# Substitutions in a minibinder against a DUF7718 domain-containing protein

The target was a DUF7718 domain-containing protein.

Target sequence: MVILVKWKKFSIPLTPTDLLDVKLKIESNKVEGFALNYRTKIEEIFYEVYRVDTAHGFLHEQRYWITPEPIPIPMMGKNLNDIFNFYLDQIKDNFERYKKYYLDRMKMG

Starting binder: FDSAADQMILRIAAREMRGYTPEEIREARRANARVPPKDGGYGPNETVIDSDALRRAVLRELYGIDDPPSQ

Structure prediction before any mutation:
Amino acid sequence: MVILVKWKKFSIPLTPTDLLDVKLKIESNKVEGFALNYRTKIEEIFYEVYRVDTAHGFLHEQRYWITPEPIPIPMMGKNLNDIFNFYLDQIKDNFERYKKYYLDRMKMG
Amino acid sequence: FDSAADQMILRIAAREMRGYTPEEIREARRANARVPPKDGGYGPNETVIDSDALRRAVLRELYGIDDPPSQ
């Protein structure tokens, strides 16, 4: 039996200048993989500020105000539905703070 | 939004936009309409949800509003 990969891509507008890109792999109504990519618009250009995804078979995040390098996150036995919803909520609650960090970093050059 | 996956996506988007006014939902989608898709690194087996269709579905879900397609 061939298993077909079904990824869906969409965006959630957080504000007129803040966009959350979502990618989901859904199998049997369960999240089997995801990407969450918060971007903000500065002077008509969208910049990546924060990303968390399950690419390459493990959970990792990128805090672009610190480094573009992916940092592994332990899954600790949790299912991907719970992890996805956790990070979705974290981004919604904190994107303004992440944006401030990113803007402060940009001013340092 | 006929599939189970599409219904899950609609519920996610509606949940995240709860508390937005109808005009805020319309405005946010207009502002983001020309944003290039981010390369996700998962290859060509991806389906992009039409952002205007999602906007209309969210307005229907949250407020019972039937906006026309953007054309």

All structures and binding outcomes here were computed, not measured.

## Design 1: R15T and N45E

Under R15T and N45E, predicted affinity fell below that of the starting binder, which remained the reference. Binder Arg15, in helix 1, had hydrogen-bonded to target Asn85, while loop residue Asn45 only grazed the target. The variant could not be placed reliably, leaving its contacts unknown.

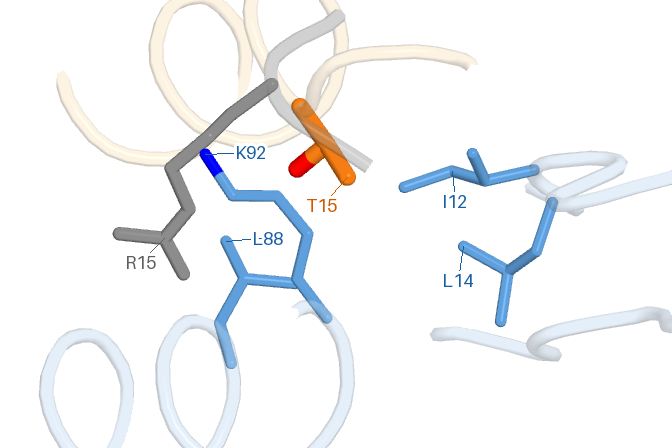
R15T near target Ile12, Leu88 and Lys92, with the old binder overlaid on the new pose (old side chain gray, new orange, target residues blue). Only one of the repeated predictions is pictured each time, with dashes for its possible hydrogen bonds; the text goes by what most predictions agree on, which may be fewer bonds.

## Design 2: A4T and Y42H

The predicted outcome of A4T and Y42H was a loss of target engagement, and neither was kept. Binder Ala4 had only brushed target Asn29, and Tyr42 had no steady partner. With the new pose uncertain, contacts did not explain the loss.

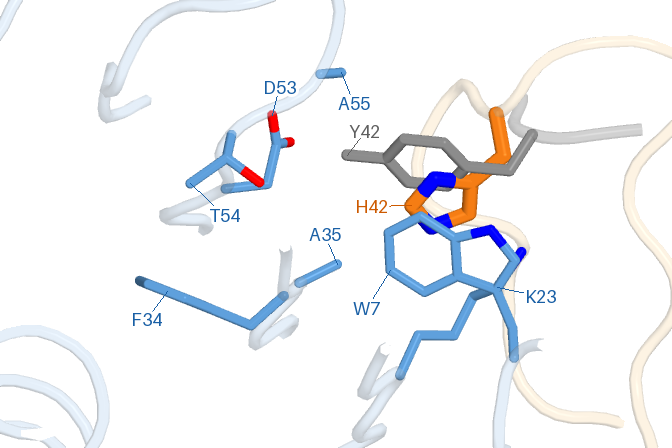
Y42H with target Trp7, Lys23 and Phe34.

## Design 3: E16N and P37W

When introduced together, E16N and P37W had little effect on predicted binding, so the reference stood. In helix 1, Asn16 removed a like charge near target Asp89 but gave up a salt bridge to target Lys92. Loop residue Trp37 gained packing against target Lys9, Phe10 and Asp21, while binder Arg15 lost its hydrogen bond. Gains and losses may have cancelled.

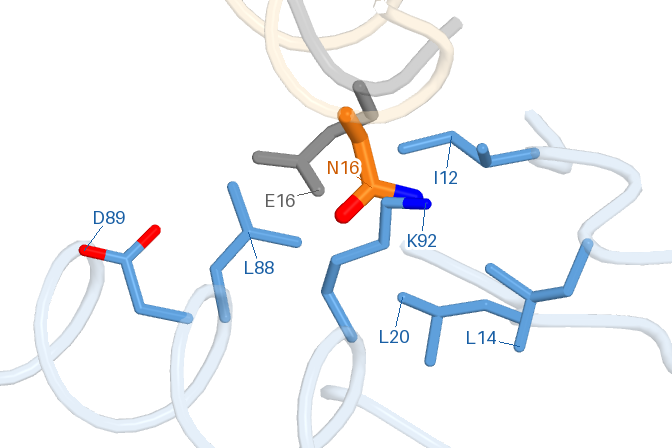
E16N with target Ile12, Asp89 and Lys92.

## Design 4: I12M and E46D

With I12M and E46D, modelled affinity moved downward, and both were dropped. Binder Ile12 had rested on target Phe84, and strand residue Glu46 had formed salt bridges with target Lys9 and Lys23. The shorter aspartate might reach those lysines less easily, but no dependable pose emerged to check this.

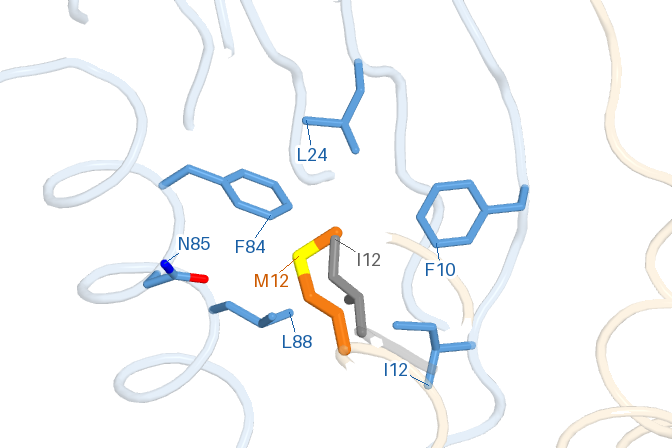
I12M with target Phe10, Phe84 and Leu88.

## Design 5: A5Y, M8Y and V35K

The computed result of A5Y, M8Y and V35K was poorer engagement, leaving the reference unchanged. Binder Ala5 and Met8 had lain against target Ile26, and binder Val35 against target Leu19 and Phe46. Bulky rings or a charge may have suited these hydrophobic patches poorly, though the new arrangement was uncertain.

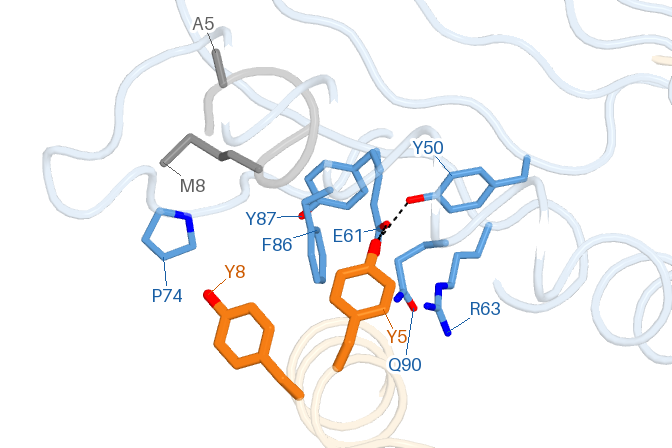
A5Y and M8Y near target Tyr50, Phe86 and Tyr87, with the old binder overlaid on the new pose.

## Design 6: I12K and P36Q

Introducing I12K and P36Q impaired predicted binding, and neither was retained. Binder Pro36 had scarcely reached target Arg39, and the variant had no trustworthy pose. Possible causes were a charge facing target Phe84 and a loop loosened by losing proline.

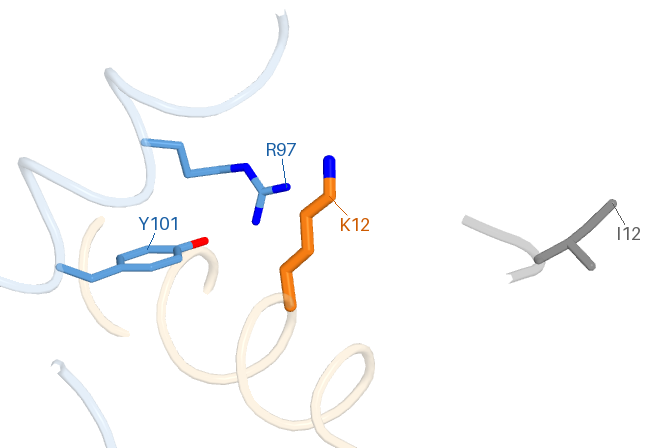
I12K near target Arg97 and Tyr101, with the old binder overlaid on the new pose.

## Design 7: Y42L and I49L

Under Y42L and I49L, expected affinity declined, so the reference held. Binder Ile49 had paired its backbone with target Lys9 and leaned on target Phe10. Beta-branched isoleucine favors an extended backbone more than leucine does, but an unreliable pose and the second substitution left that explanation tentative.

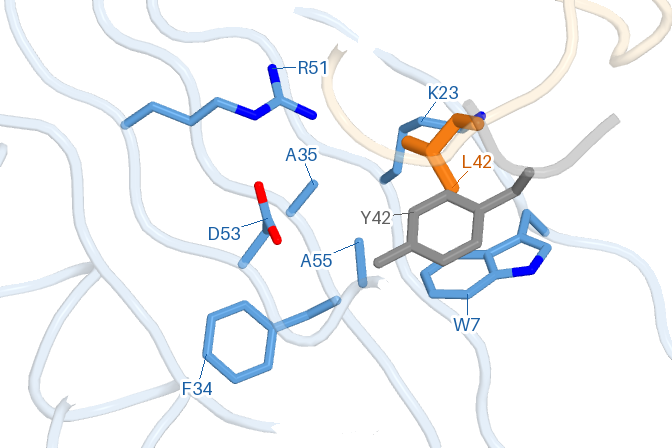
Y42L with target Trp7, Lys23 and Phe34.

## Design 8: E16A and Y42A

The outcome of E16A and Y42A for predicted engagement was a large improvement, making this design the reference. Binder Ala16 still touched target Ile12 but placed no negative charge beside target Asp89. Binder Ile12 gained packing on target Phe10 and Leu88, and binder Ala13 on target Ile12.

Helix 1 may thus have seated better, outweighing lost contacts that included salt bridges to target Lys92 and Lys8. Binder position 42 still had no steady partner, but its contribution could not be separated.

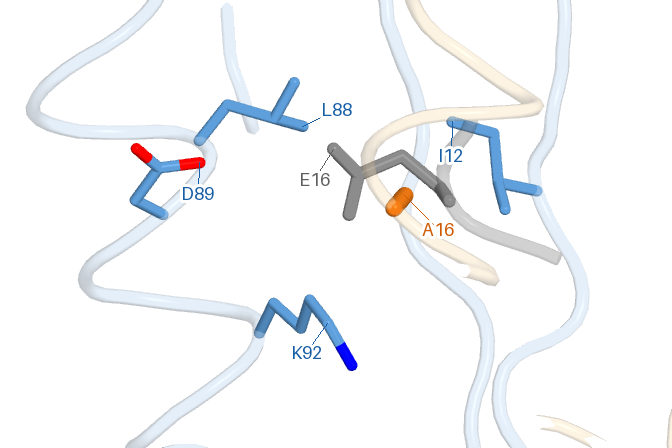
E16A with target Ile12, Leu88, Asp89 and Lys92.

## Design 9: A4L, A5E and R18Q

Added to this reference, A4L, A5E and R18Q left modelled binding about the same and were not kept. Binder Glu5 settled against target Lys8 and Ile26 without evident benefit, and binder Leu4 stayed peripheral. Binder Gln18 preserved a hydrogen bond to target Lys92, made through the backbone and so needing no arginine.

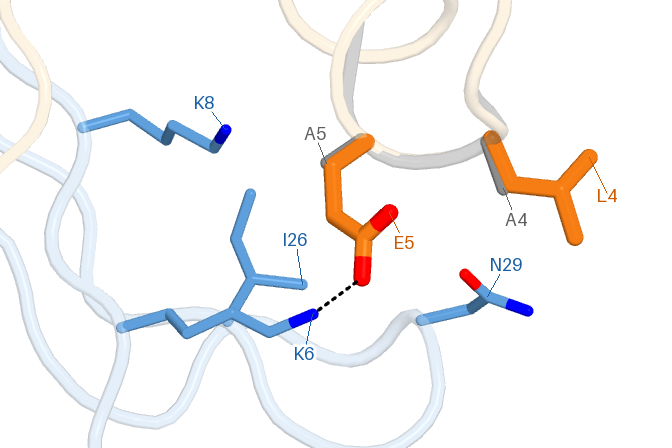
A5E and A4L with target Lys8, Ile26 and Asn29.

## Design 10: A16L and Y20L

Under A16L and Y20L, predicted affinity moved downward, and both were discarded. Binder Leu16 reached further, touching target Leu14, Leu20 and Leu88. However, the following binder loop lost hydrogen bonds from Tyr20 to the backbone of target Leu14 and from Arg18 to target Lys92. The extra bulk may have displaced that loop.

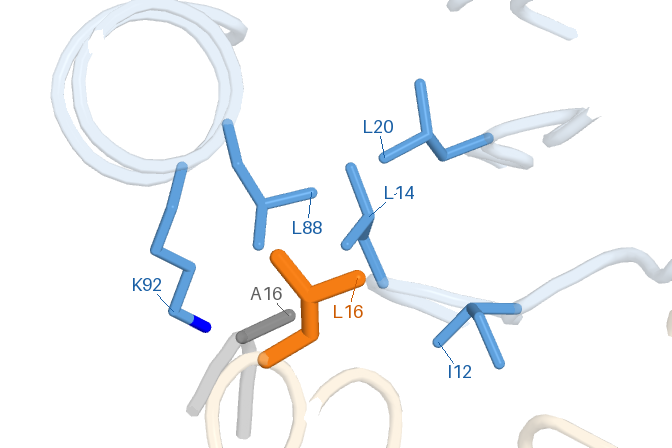
A16L with target Ile12, Leu14, Leu20, Leu88 and Lys92.

## Design 11: Y20F and N32P

The result of Y20F and N32P was a large loss of computed engagement, so the reference stayed. Binder Phe20 still met target Leu14 but lacked the hydroxyl that had bonded to its backbone. Binder Pro32 lost asparagine's hydrogen bond to target Thr15 and lay against target Lys41 and Phe46. Having no backbone NH, proline may also have distorted helix 2.

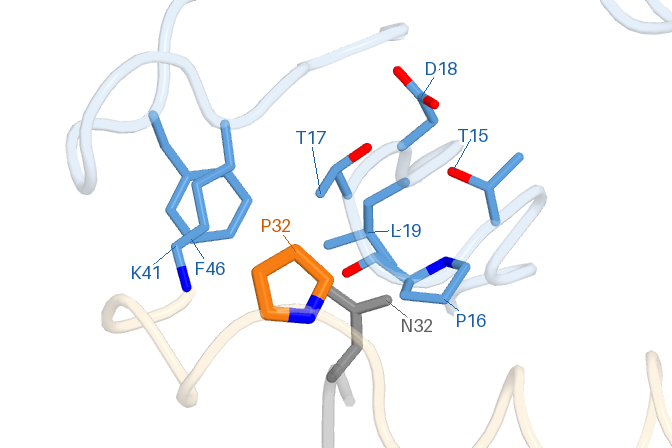
N32P with target Thr15, Leu19, Lys41 and Phe46.

## Design 12: I9V and I12T

When introduced into helix 1, I9V and I12T improved predicted binding and were carried forward. Both smaller residues kept their target partners: Lys8 and Phe10 for Val9, and Phe10, Phe84 and Leu88 for Thr12. Binder Ala5 regained target Ile26, and binder Asp6 its salt bridge to target Lys8. Trimming may have eased the helix's fit, although some loop and strand contacts disappeared.

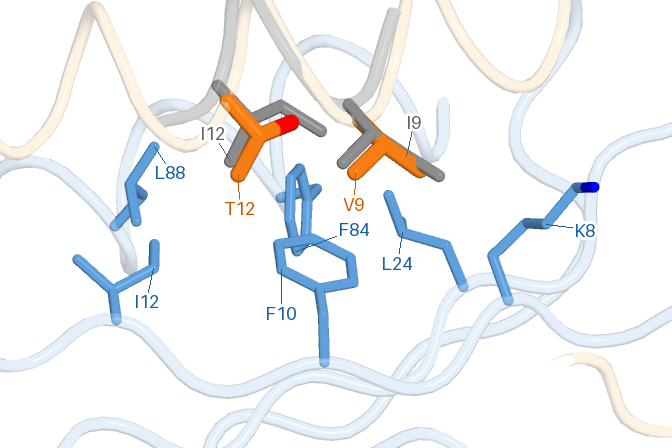
I12T and I9V with target Lys8, Phe10, Phe84 and Leu88.

## Design 13: K38Q and G41D

With K38Q and G41D, modelled affinity decreased, and neither was adopted. Binder Gln38 hydrogen-bonded to target Asn37 and Glu48 and removed a like charge near target Arg51, but lost the salt bridge to Glu48. Binder Asp41 only skimmed target Lys9. The loop may have missed either the charge pair or glycine's flexibility.

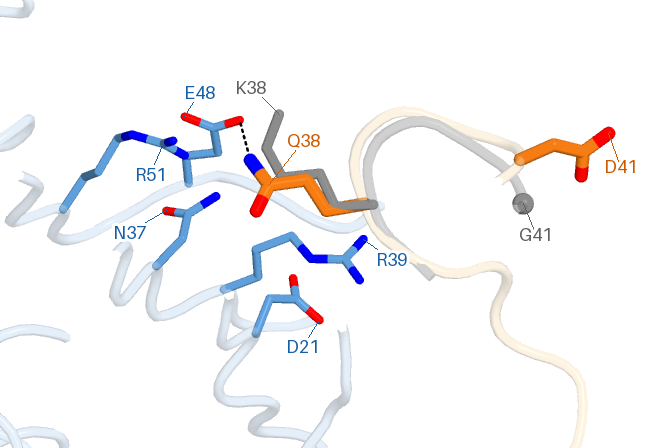
K38Q and G41D with target Asp21, Asn37, Glu48 and Arg51.

## Design 14: A16S and E46K

The predicted outcome of A16S and E46K was a severe loss of engagement, and the reference was retained. Binder Ala16 had touched target Ile12, and binder Glu46 had paired with target Lys23. Reversing that charge plausibly caused repulsion, but no reliable pose emerged, and serine's polarity could also have mattered.

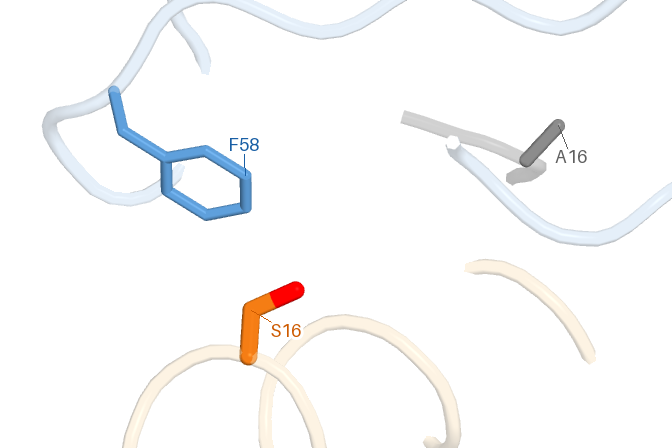
A16S near target Phe58, with the old binder overlaid on the new pose.

## Design 15: Y20M, P37M and V48L

Together, Y20M, P37M and V48L improved computed binding, giving a new reference. Where proline had made only glancing contact, binder Met37 lay against target Lys9, Phe10 and Asp21. Binder Met20 stayed on target Leu14 without tyrosine's hydrogen bond, and binder Leu48 stayed on target Lys9. Binder Met17 also gained target Pro13. Broader packing may have helped, though no substitution was isolated.

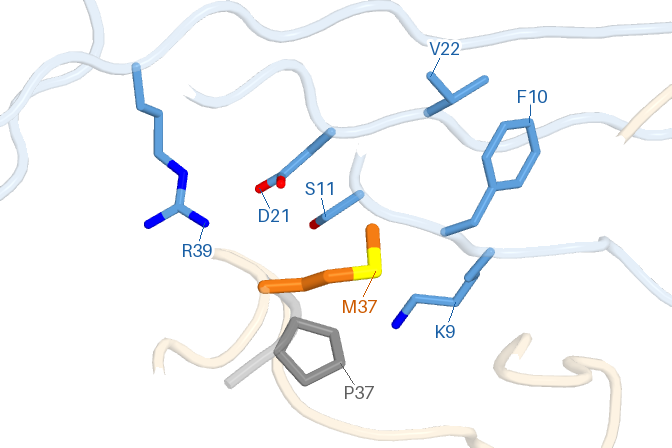
P37M with target Lys9, Phe10 and Asp21.

## Design 16: R29F and M37P

Under R29F and M37P, predicted affinity hardly moved, and the reference stood. Restoring binder Pro37 gave up methionine's packing, while Phe29 in helix 2 settled on target Pro13. Either these effects balanced or Met37 mattered less than its contacts suggested.

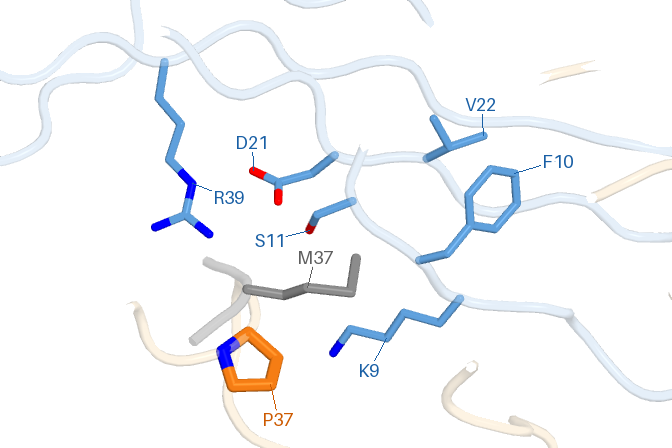
M37P with target Lys9, Phe10, Asp21 and Arg39.

## What the target wants from a binder

Design 15 was the best overall, ranking far above the start in predicted binding. It carried I9V, I12T, E16A, Y20M, P37M, Y42A and V48L.

Final binder: FDSAADQMVLRTAARAMRGMTPEEIREARRANARVPMKDGGAGPNETLIDSDALRRAVLRELYGIDDPPSQ

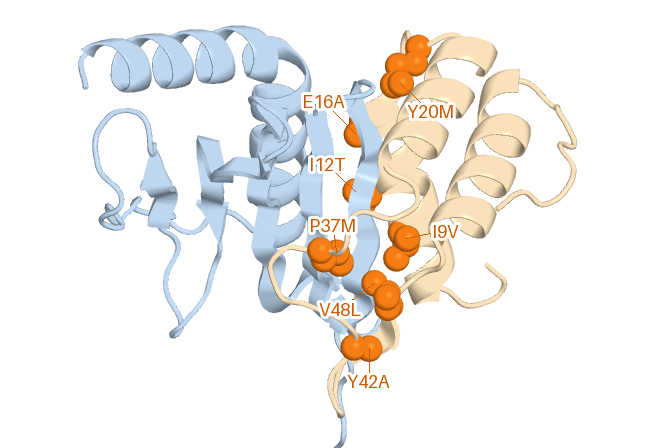
The final complex, with the target pale blue, the binder pale orange and side chains differing from the start as orange spheres.

In binder helix 1, the predictions favored compact, uncharged side chains: Val9, Thr12 and Ala16, facing the hydrophobic surface of target Phe10, Ile12, Phe84 and Leu88. Further along, they favored hydrophobic Met20 on target Leu14 and Val35 on target Leu19 and Phe46, with Asn32 hydrogen-bonding to the target backbone. Binder position 37 appeared more tolerant.

Binder Asn45, Thr47 and Ile49 paired backbone to backbone with the target strand at Trp7 and Lys9. Nearby, the predictions favored an acidic Glu46 facing target Lys9 and Lys23, and a basic Lys38 near target Asp21 and Glu48.

They disfavored designs with an acidic or bulky residue at binder position 16, lysine at 12, 35 or 46, or proline at 32. Because substitutions always came in groups, each of these preferences remained an inference.